Designing a minibinder against a methyl-accepting chemotaxis protein

Our target is a methyl-accepting chemotaxis protein from Peribacillus.

Target sequence: MSGVNVSHFTMGIVFRVTNAISKISEQTNLLSLNASLEAARAGESGKGFAVVANEVRSLADGSKEATKNIQAIIQSILSDTEELLKNDQ

Starting binder sequence: SKEEREGIKRLLWRLLKKAGKSDDDIRKIMEAVEDVLKQVDVDTDVLTLIIRLLLALRKKGVKVSSAEILIIISAILVLLEDEKEEEEEANQ

Predicted structure:
């Protein structure tokens, strides 16, 4: 399998993961509200669930910045792939 | 397909490595992902997926950032979609 075929396969997977990230990021306000509701609904779960609910809240609060960081990581992977293709030519 | 699932897992590894995770932490994260995949399906809502993942990561003793949570959950969603596509093909 040539380097070009590997990069197209990788780019297809990157595209699918990037779309999933965008989808989750769009839902972040609902995630924060729903985490509070689910923690209240679960009431009997104890301190472990409260910690998890707080982590979900932190994710919702930071999801825009997190998405920017992920996009930078994705671009680094794509750039590495492009450099490999140039060297094979 | 099996190739697609392995490709998704390799991408997840590369993303986590680029995010600064050690190989040992990534190994534990991959185990947590497998544990979550046993408990959920493609119809499981995103909040439930995140909660299941965070509980599995706590069990493994691994801390993750918001960016890493998004990366891992996104990979789980894509893995679940791939699993559903295989089931539909097998049922044809």
């Amino acid at each position: 399998m040539s380097g070009v075929n590997v990069s197209h396969f990788t780019m297809g997977i990157v595209f699918r993961v990037t779309n999933a990230i965008s989808k989750i990021s769009e839902q972040t306000n609902l995630l924060s509200l729903n985490a509070s509701l689910e923690a209240a609904r679960a009431g009997e779960s104890g301190k472990g669930f409260a910690v998890v609910a707080n982590e979900v809240r932190s994710l919702a609060d930071g999801s825009k910045e997190a998405t920017k960081n992920i996009q930078a990581i994705i671009q680094s992977i794509l750039s590495d792939t492009e450099e490999l293709l140039k060297n094979d030519q | 397909s099996k190739e697609e699932r392995e490709g998704i897992k390799r991408l997840l590894w590369r993303l986590l490595k680029k995010a600064g995770k050690s190989d040992d932490d990534i190994r534990k994260i991959m185990e947590a992902v497998e544990d979550v995949l046993k408990q959920v399906d493609v119809d499981t809502d995103v909040l439930t997926l995140i909660i299941r993942l965070l509980l599995a990561l706590r069990k493994k003793g691994v801390k993750v950032s918001s960016a890493e949570i998004l990366i891992i959950i996104s990979a789980i969603l894509v893995l679940l979609e791939d699993e559903k596509e295989e089931e539909e093909e097998a049922n044809q």

Every structure here, and every verdict on whether a change strengthens, weakens or maintains binding, is computed rather than measured.

We begin with I71->M and I73->L, both in the binder's helix 4. This mutant ranks better than the starting design. Methionine rests on the target's I70 and leucine on its I24, just as the isoleucines do. Elsewhere, binder E4 gains a salt bridge to target R16, while helix 3 gives up some packing. The contacts offer no clear explanation, but both mutations stay. This is now our reference, the best design so far and the one we build on.

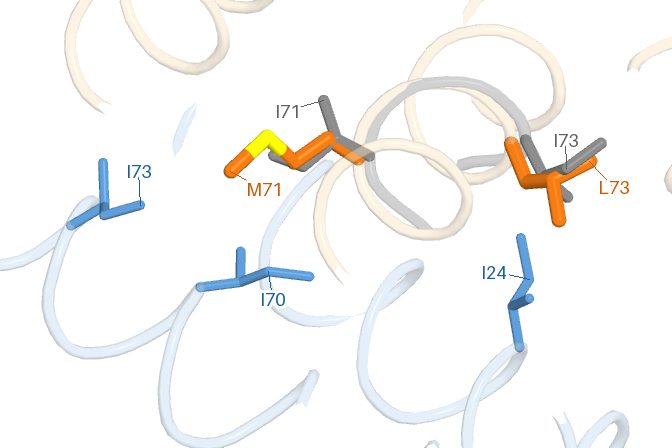
I71->M and I73->L beside target I24, I70 and I73, with old side chains gray, new ones orange and target residues blue. Dashes in these pictures mark polar contacts in a single prediction; the discussion ignores those that don't recur across predictions.

Next come I8->S in helix 1 and L47->I in helix 3. Predicted affinity decreases. Serine hardly reaches the target's I13, which the original isoleucine covers, and residue 47 keeps target L31 and E38 but lets go of V56. Salt bridges to target R16 also disappear. Lost hydrophobic packing is a plausible cause at either site.

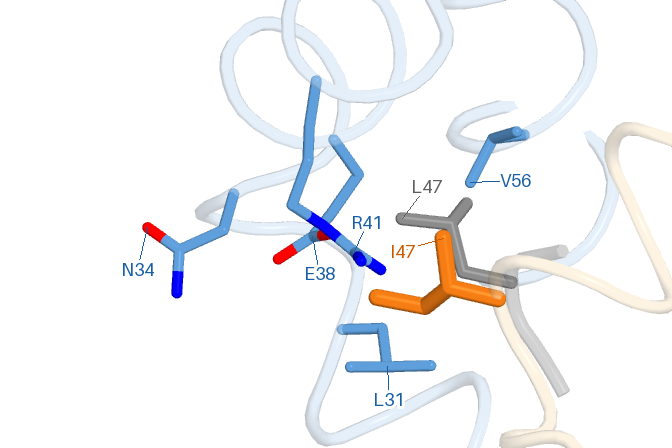
L47->I among target L31, N34, E38, R41 and V56.

Now take L11->T and A19->M, both in helix 1. The pair is computed to be unfavorable. Leucine sits against the target's I13, V14, V17 and I77, whereas threonine only grazes its V6 and T10. Methionine adds packing against target I73, but that seems poor compensation for a small polar residue facing a hydrophobic patch.

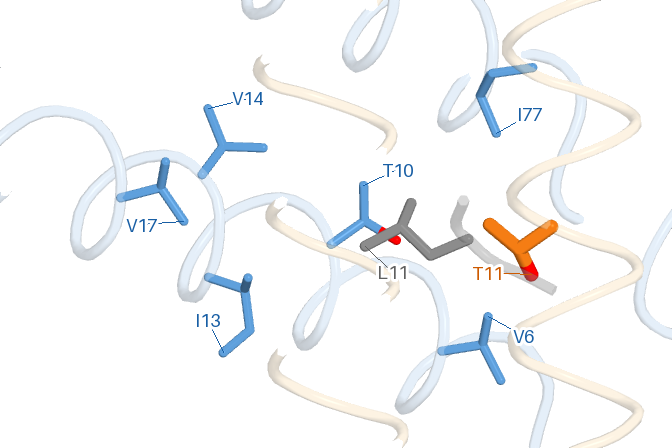
L11->T with target V6, T10, I13, V14, V17 and I77.

With R14->L in helix 1 and I50->V in helix 3, the ranking is about the same. Residue 14 largely withdraws from the target's I77, while valine preserves the contact with target L59. Apparently the arginine's packing can be spared here. We keep the reference.

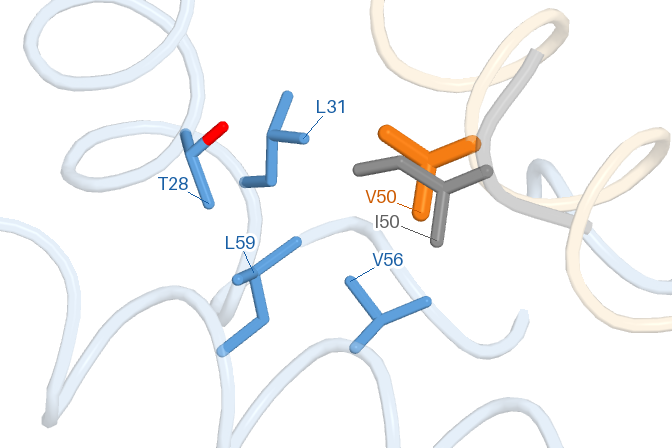
I50->V near target T28, L31, V56 and L59.

What about L11->I in helix 1 with V78->M in helix 4? These are predicted to be harmless, though no improvement, so neither is kept. Isoleucine holds on to the target's I13 and V14 while losing V17 and I77, and methionine meets target R16 and V17 as valine does. Both sites seem to accept some hydrophobic substitutes.

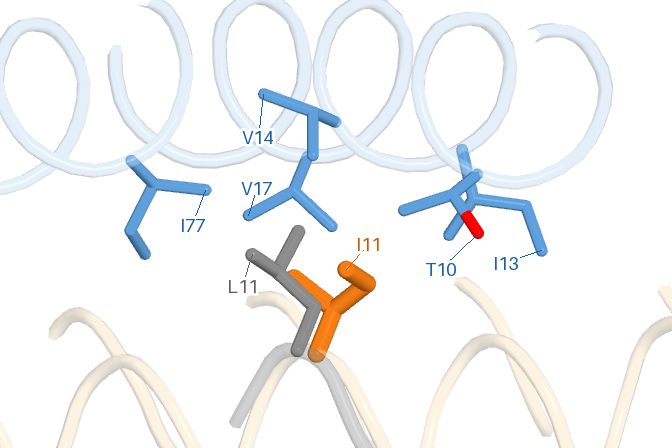
L11->I facing target T10, I13, V14, V17 and I77.

Here is a single mutation in helix 4, S66->V. Predicted affinity increases. Serine only brushes the target's S58, L59 and A66; valine settles against them and reaches G62 as well. Glycine and alanine leave a shallow hollow on a helix, and a compact nonpolar side chain probably fills it better. Helix 3 also gains packing on target V52 and E55, while losing F49. The valine joins the reference.

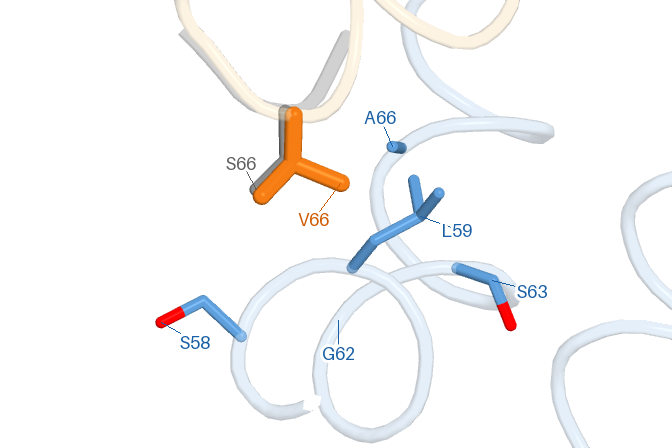
S66->V against target S58, L59, G62, S63 and A66.

Staying in helix 4, we have I69->T and D82->E, which together are computed to be favorable. Threonine retains the contact with target L59. Glutamate, one carbon longer than aspartate, turns a marginal contact with target R16 into a salt bridge, as binder E81 loses its own. Binder R58 also pairs with target E55. Better charge pairing may explain the gain, though we cannot separate the mutations. Both carry forward.

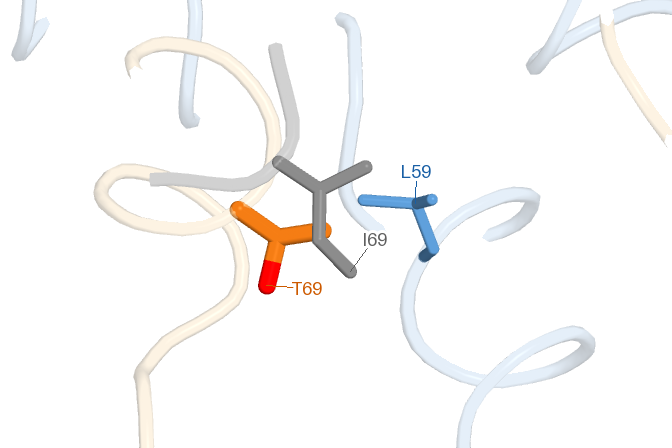
I69->T next to target L59.

Now consider L11->F in helix 1 and V66->F in helix 4. This mutant ranks far worse. Residue 11 keeps its partners and even adds target I77, but residue 66 loses the target's G62 and A66, and the salt bridges from binder E4 and R58 break. A ring may be too bulky for that shallow hollow, although either phenylalanine could be responsible.

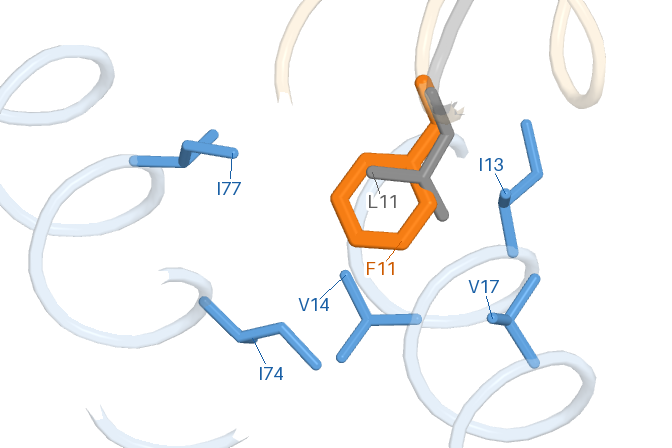
L11->F among target I13, V14, V17, I74 and I77.

The next mutant combines E4->A in helix 1 with L70->R in helix 4. Predicted affinity decreases sharply. In the reference, the glutamate pairs with target R16 and the leucine lies against target L59, S63 and I70. The mutant cannot be placed reliably, so we have no new contacts to inspect. Burying a charge in mostly nonpolar surroundings is a reasonable suspect.

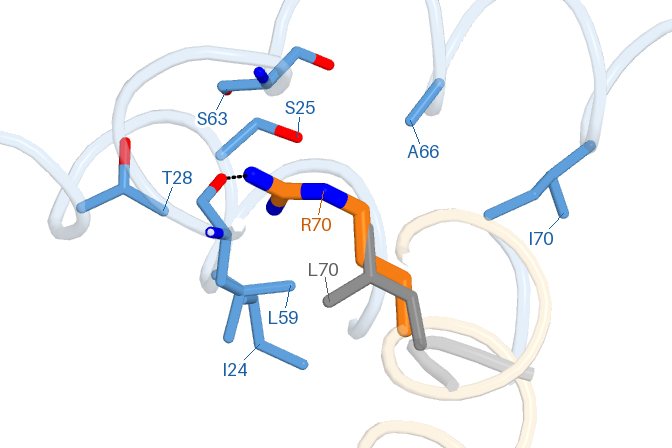
L70->R with target I24, S25, T28, L59, S63, A66 and I70.

V78->L and E81->D, both in helix 4, are predicted to be harmful. Locally, little changes: residue 78 still meets target R16 and V17, and residue 81 still only skims R16. Farther off, the binder's I8 leaves target I13, its L77 leaves target A20, and its R58 loses the salt bridge, while its L70 gains target I24. The binder may have shifted, but the local contacts do not say why.

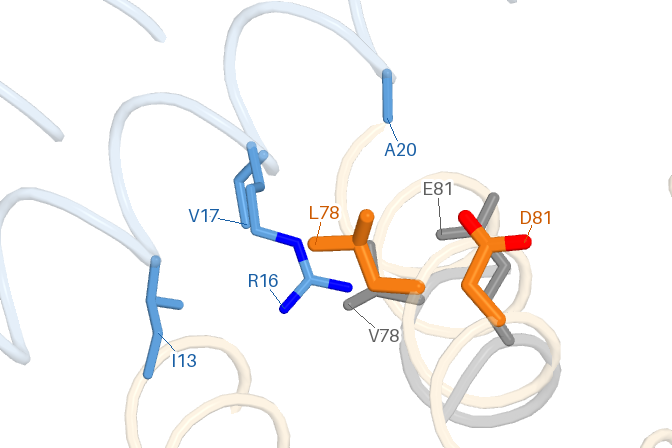
V78->L and E81->D near target I13, R16, V17 and A20.

In the same helix, S74->M with V78->K is computed to be strongly unfavorable. The reference serine fits against target A20 and I21 and hydrogen bonds to the latter's backbone, while the valine covers target R16 and V17. No dependable bound structure emerges for the mutant. Methionine might crowd a tight spot, and lysine would bring positive charge close to the target's arginine.

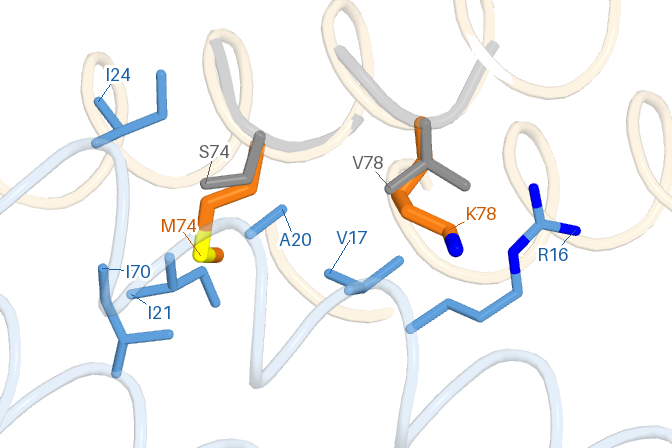
S74->M and V78->K, overlaid on the earlier design's pose, with target R16, V17, A20 and I21.

We turn to L15->R in helix 1 and R52->H in helix 3. The mutant ranks far worse, and its position on the target is uncertain. The original arginine is only at the fringe of target E44, S45 and K47, but the leucine sits on target I73 and I77. Putting a charge against those isoleucines is the likelier problem.

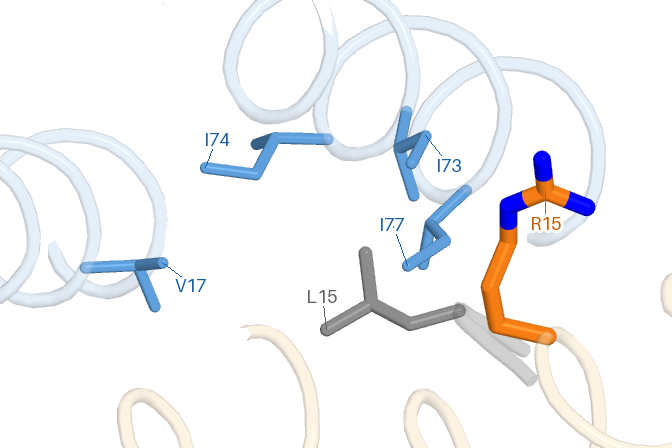
L15->R beside target V17, I73, I74 and I77.

On its own, V46->L in helix 3 leaves predicted affinity essentially unchanged. Leucine keeps the target's I24 and Q27 and extends to L31, while binder L77 slips off target A20. An added contact need not be a net gain, and the reference stands.

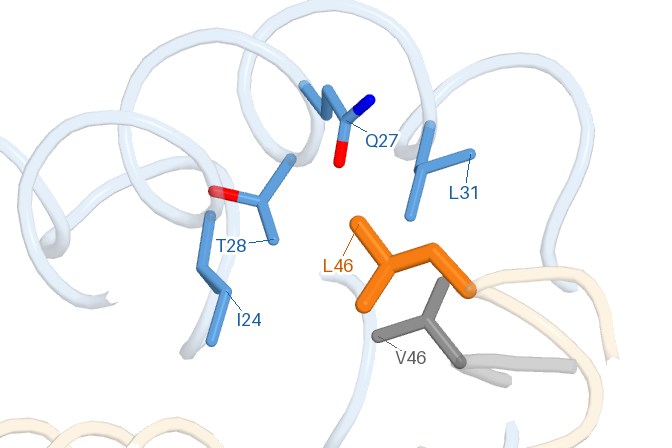
V46->L with target I24, Q27, T28 and L31.

Also in helix 3, R58->V is predicted to be harmful. Arginine lies along target V51, hydrogen bonds to its backbone and forms a salt bridge with target E55. Valine makes no lasting contact at all. Because this mutation comes alone, we can assign it the loss, which probably reflects the missing reach and charge.

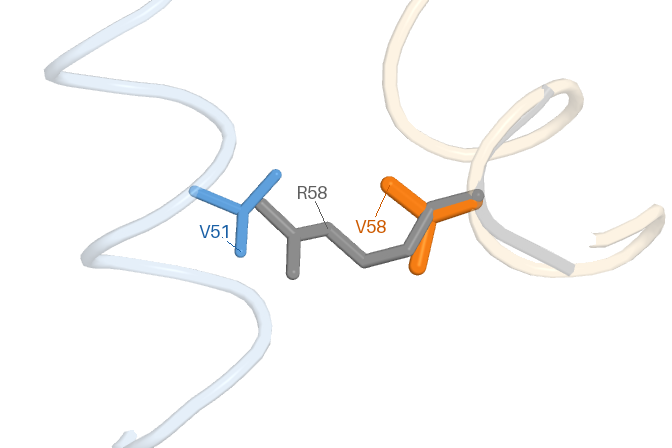
R58->V near target V51, with the old binder overlaid on the new pose.

Back in helix 4, we combine M71->E, L73->E and V78->I. Predicted affinity decreases steeply, and no trustworthy complex is found. The methionine and leucine normally cover target I70 and I24, respectively, and the valine meets target R16 and V17. Glutamates are costly to remove from water and press against isoleucines, so they are the natural suspects, though the change at 78 may contribute.

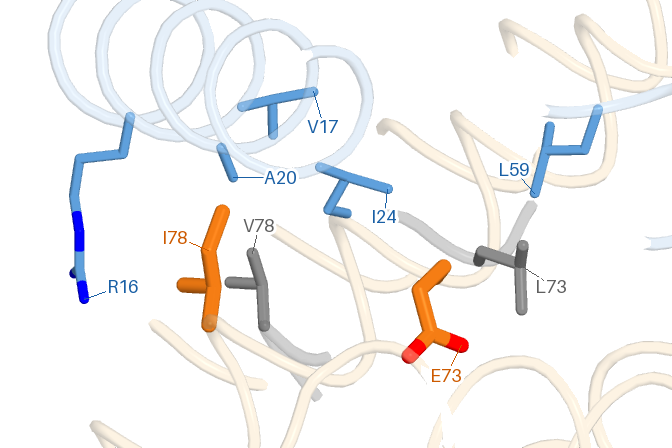
V78->I and L73->E with target R16, V17, A20, I24 and L59.

Near the start of helix 1, E3->L is computed to be neutral. Either side chain leans on the target's F9, and binder L77 picks up target K23. Extra hydrophobicity seems to buy nothing here, so the glutamate stays.

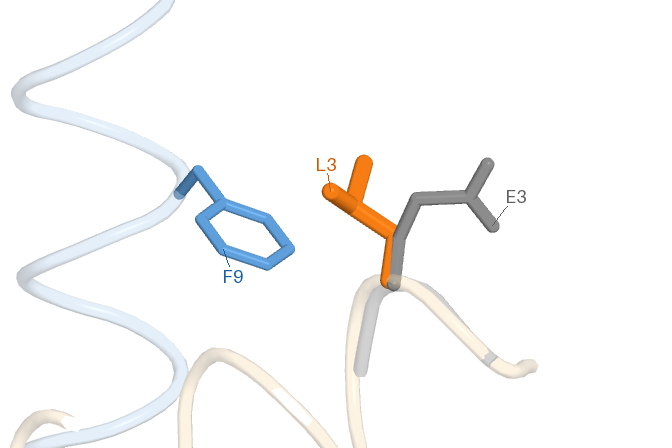
E3->L beside target F9.

Pair E4->N in helix 1 with R52->L in helix 3, and the mutant ranks about level with the reference. Asparagine gives up the salt bridge to target R16, and leucine loses the arginine's faint contacts. Neither is adopted, but both original residues look dispensable. That supports our suspicion of L70->R and L15->R in the earlier pairs.

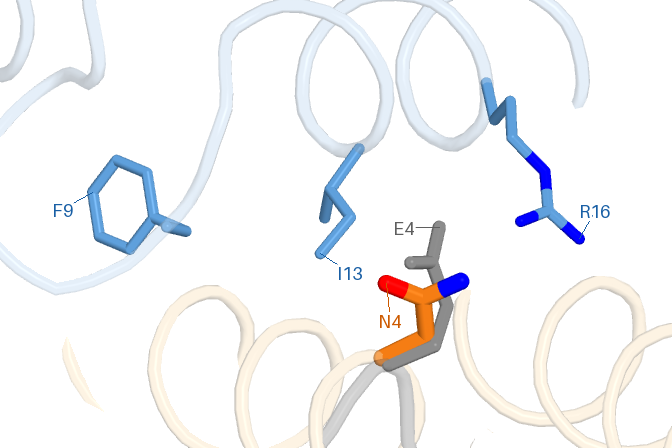
E4->N near target F9, I13 and R16.

Now we make L15->M in helix 1, with L70->Y and S74->G in helix 4. The combination is predicted to be helpful. Methionine keeps target I73 and I77 and adds I74. Tyrosine gives up target I70 but retains L59 and S63, reaches I24, S25, T28 and A66, and hydrogen bonds to the backbone of L59. Glycine loses the serine's hydrogen bond and only grazes target A20 and I21. The tyrosine's broad reach may drive the gain, perhaps with glycine making room, but the credit belongs to the set. All three enter the reference.

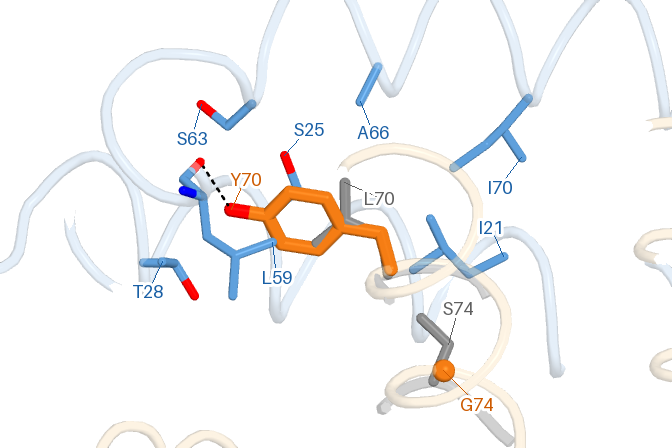
L70->Y and S74->G among target I21, S25, T28, L59, S63, A66 and I70.

From there we try G7->L in helix 1, with G74->W and V78->S in helix 4. This mutant ranks far worse. Residue 7 trades a faint contact with target I13 for packing on F9. Tryptophan lands on target I13 and V17, away from A20 and I21, and serine loses the valine's hold on target R16 and V17. Binder L11 also comes off target V14 and V17, suggesting that added bulk disturbs the existing fit. We discard these mutations.

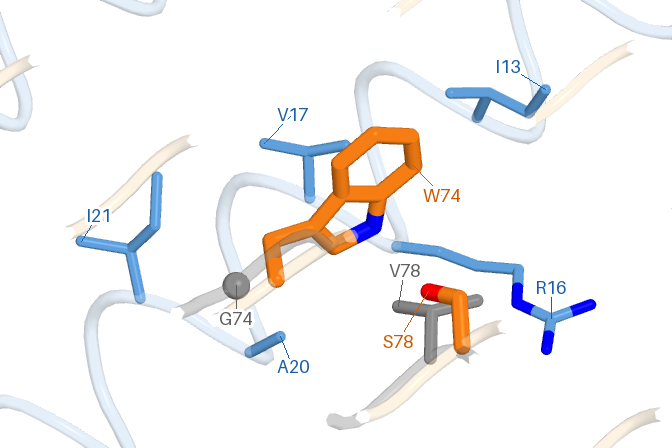
G74->W and V78->S with target I13, R16, V17, A20 and I21.

The best design overall therefore carries L15->M, S66->V, I69->T, L70->Y, I71->M, I73->L, S74->G and D82->E. It ranks far better than the start, and its interface is predicted with confidence.

Final binder sequence: SKEEREGIKRLLWRMLKKAGKSDDDIRKIMEAVEDVLKQVDVDTDVLTLIIRLLLALRKKGVKVSVAETYMILGAILVLLEEEKEEEEEANQ

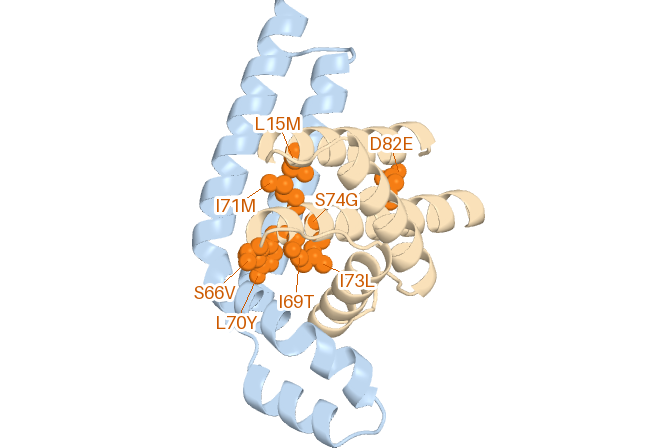
The whole final complex, with the target pale blue, the binder pale orange and side chains that differ from the start as orange spheres.

So what does this target want? The predictions favor a largely hydrophobic face built from binder helices 1, 3 and 4. On helix 1, that means aliphatic residues at 8 and 11 against the patch around target I13, and methionine or leucine at 15 against target I73 and I77. On helix 3, nonpolar residues at 46, 47, 50, 51, 54 and 55 cover the surface around target I24, L31 and V52.

On helix 4, they favor compact valine at 66, tyrosine at 70 together with glycine at 74, and hydrophobic residues at 71, 73 and 78, where valine is a sound choice for the last. Around this core, they favor long charged side chains, with binder R58 reaching target E55 and binder E82 reaching target R16.

The predictions argue against charges at binder positions 15, 70, 71, 73 and 78, bulky residues at 66 and 74, and small polar ones at 8, 11 and 78, though these warnings come from combined mutations. The cleanest evidence, from single mutations, favors valine at 66 and keeping the arginine at 58.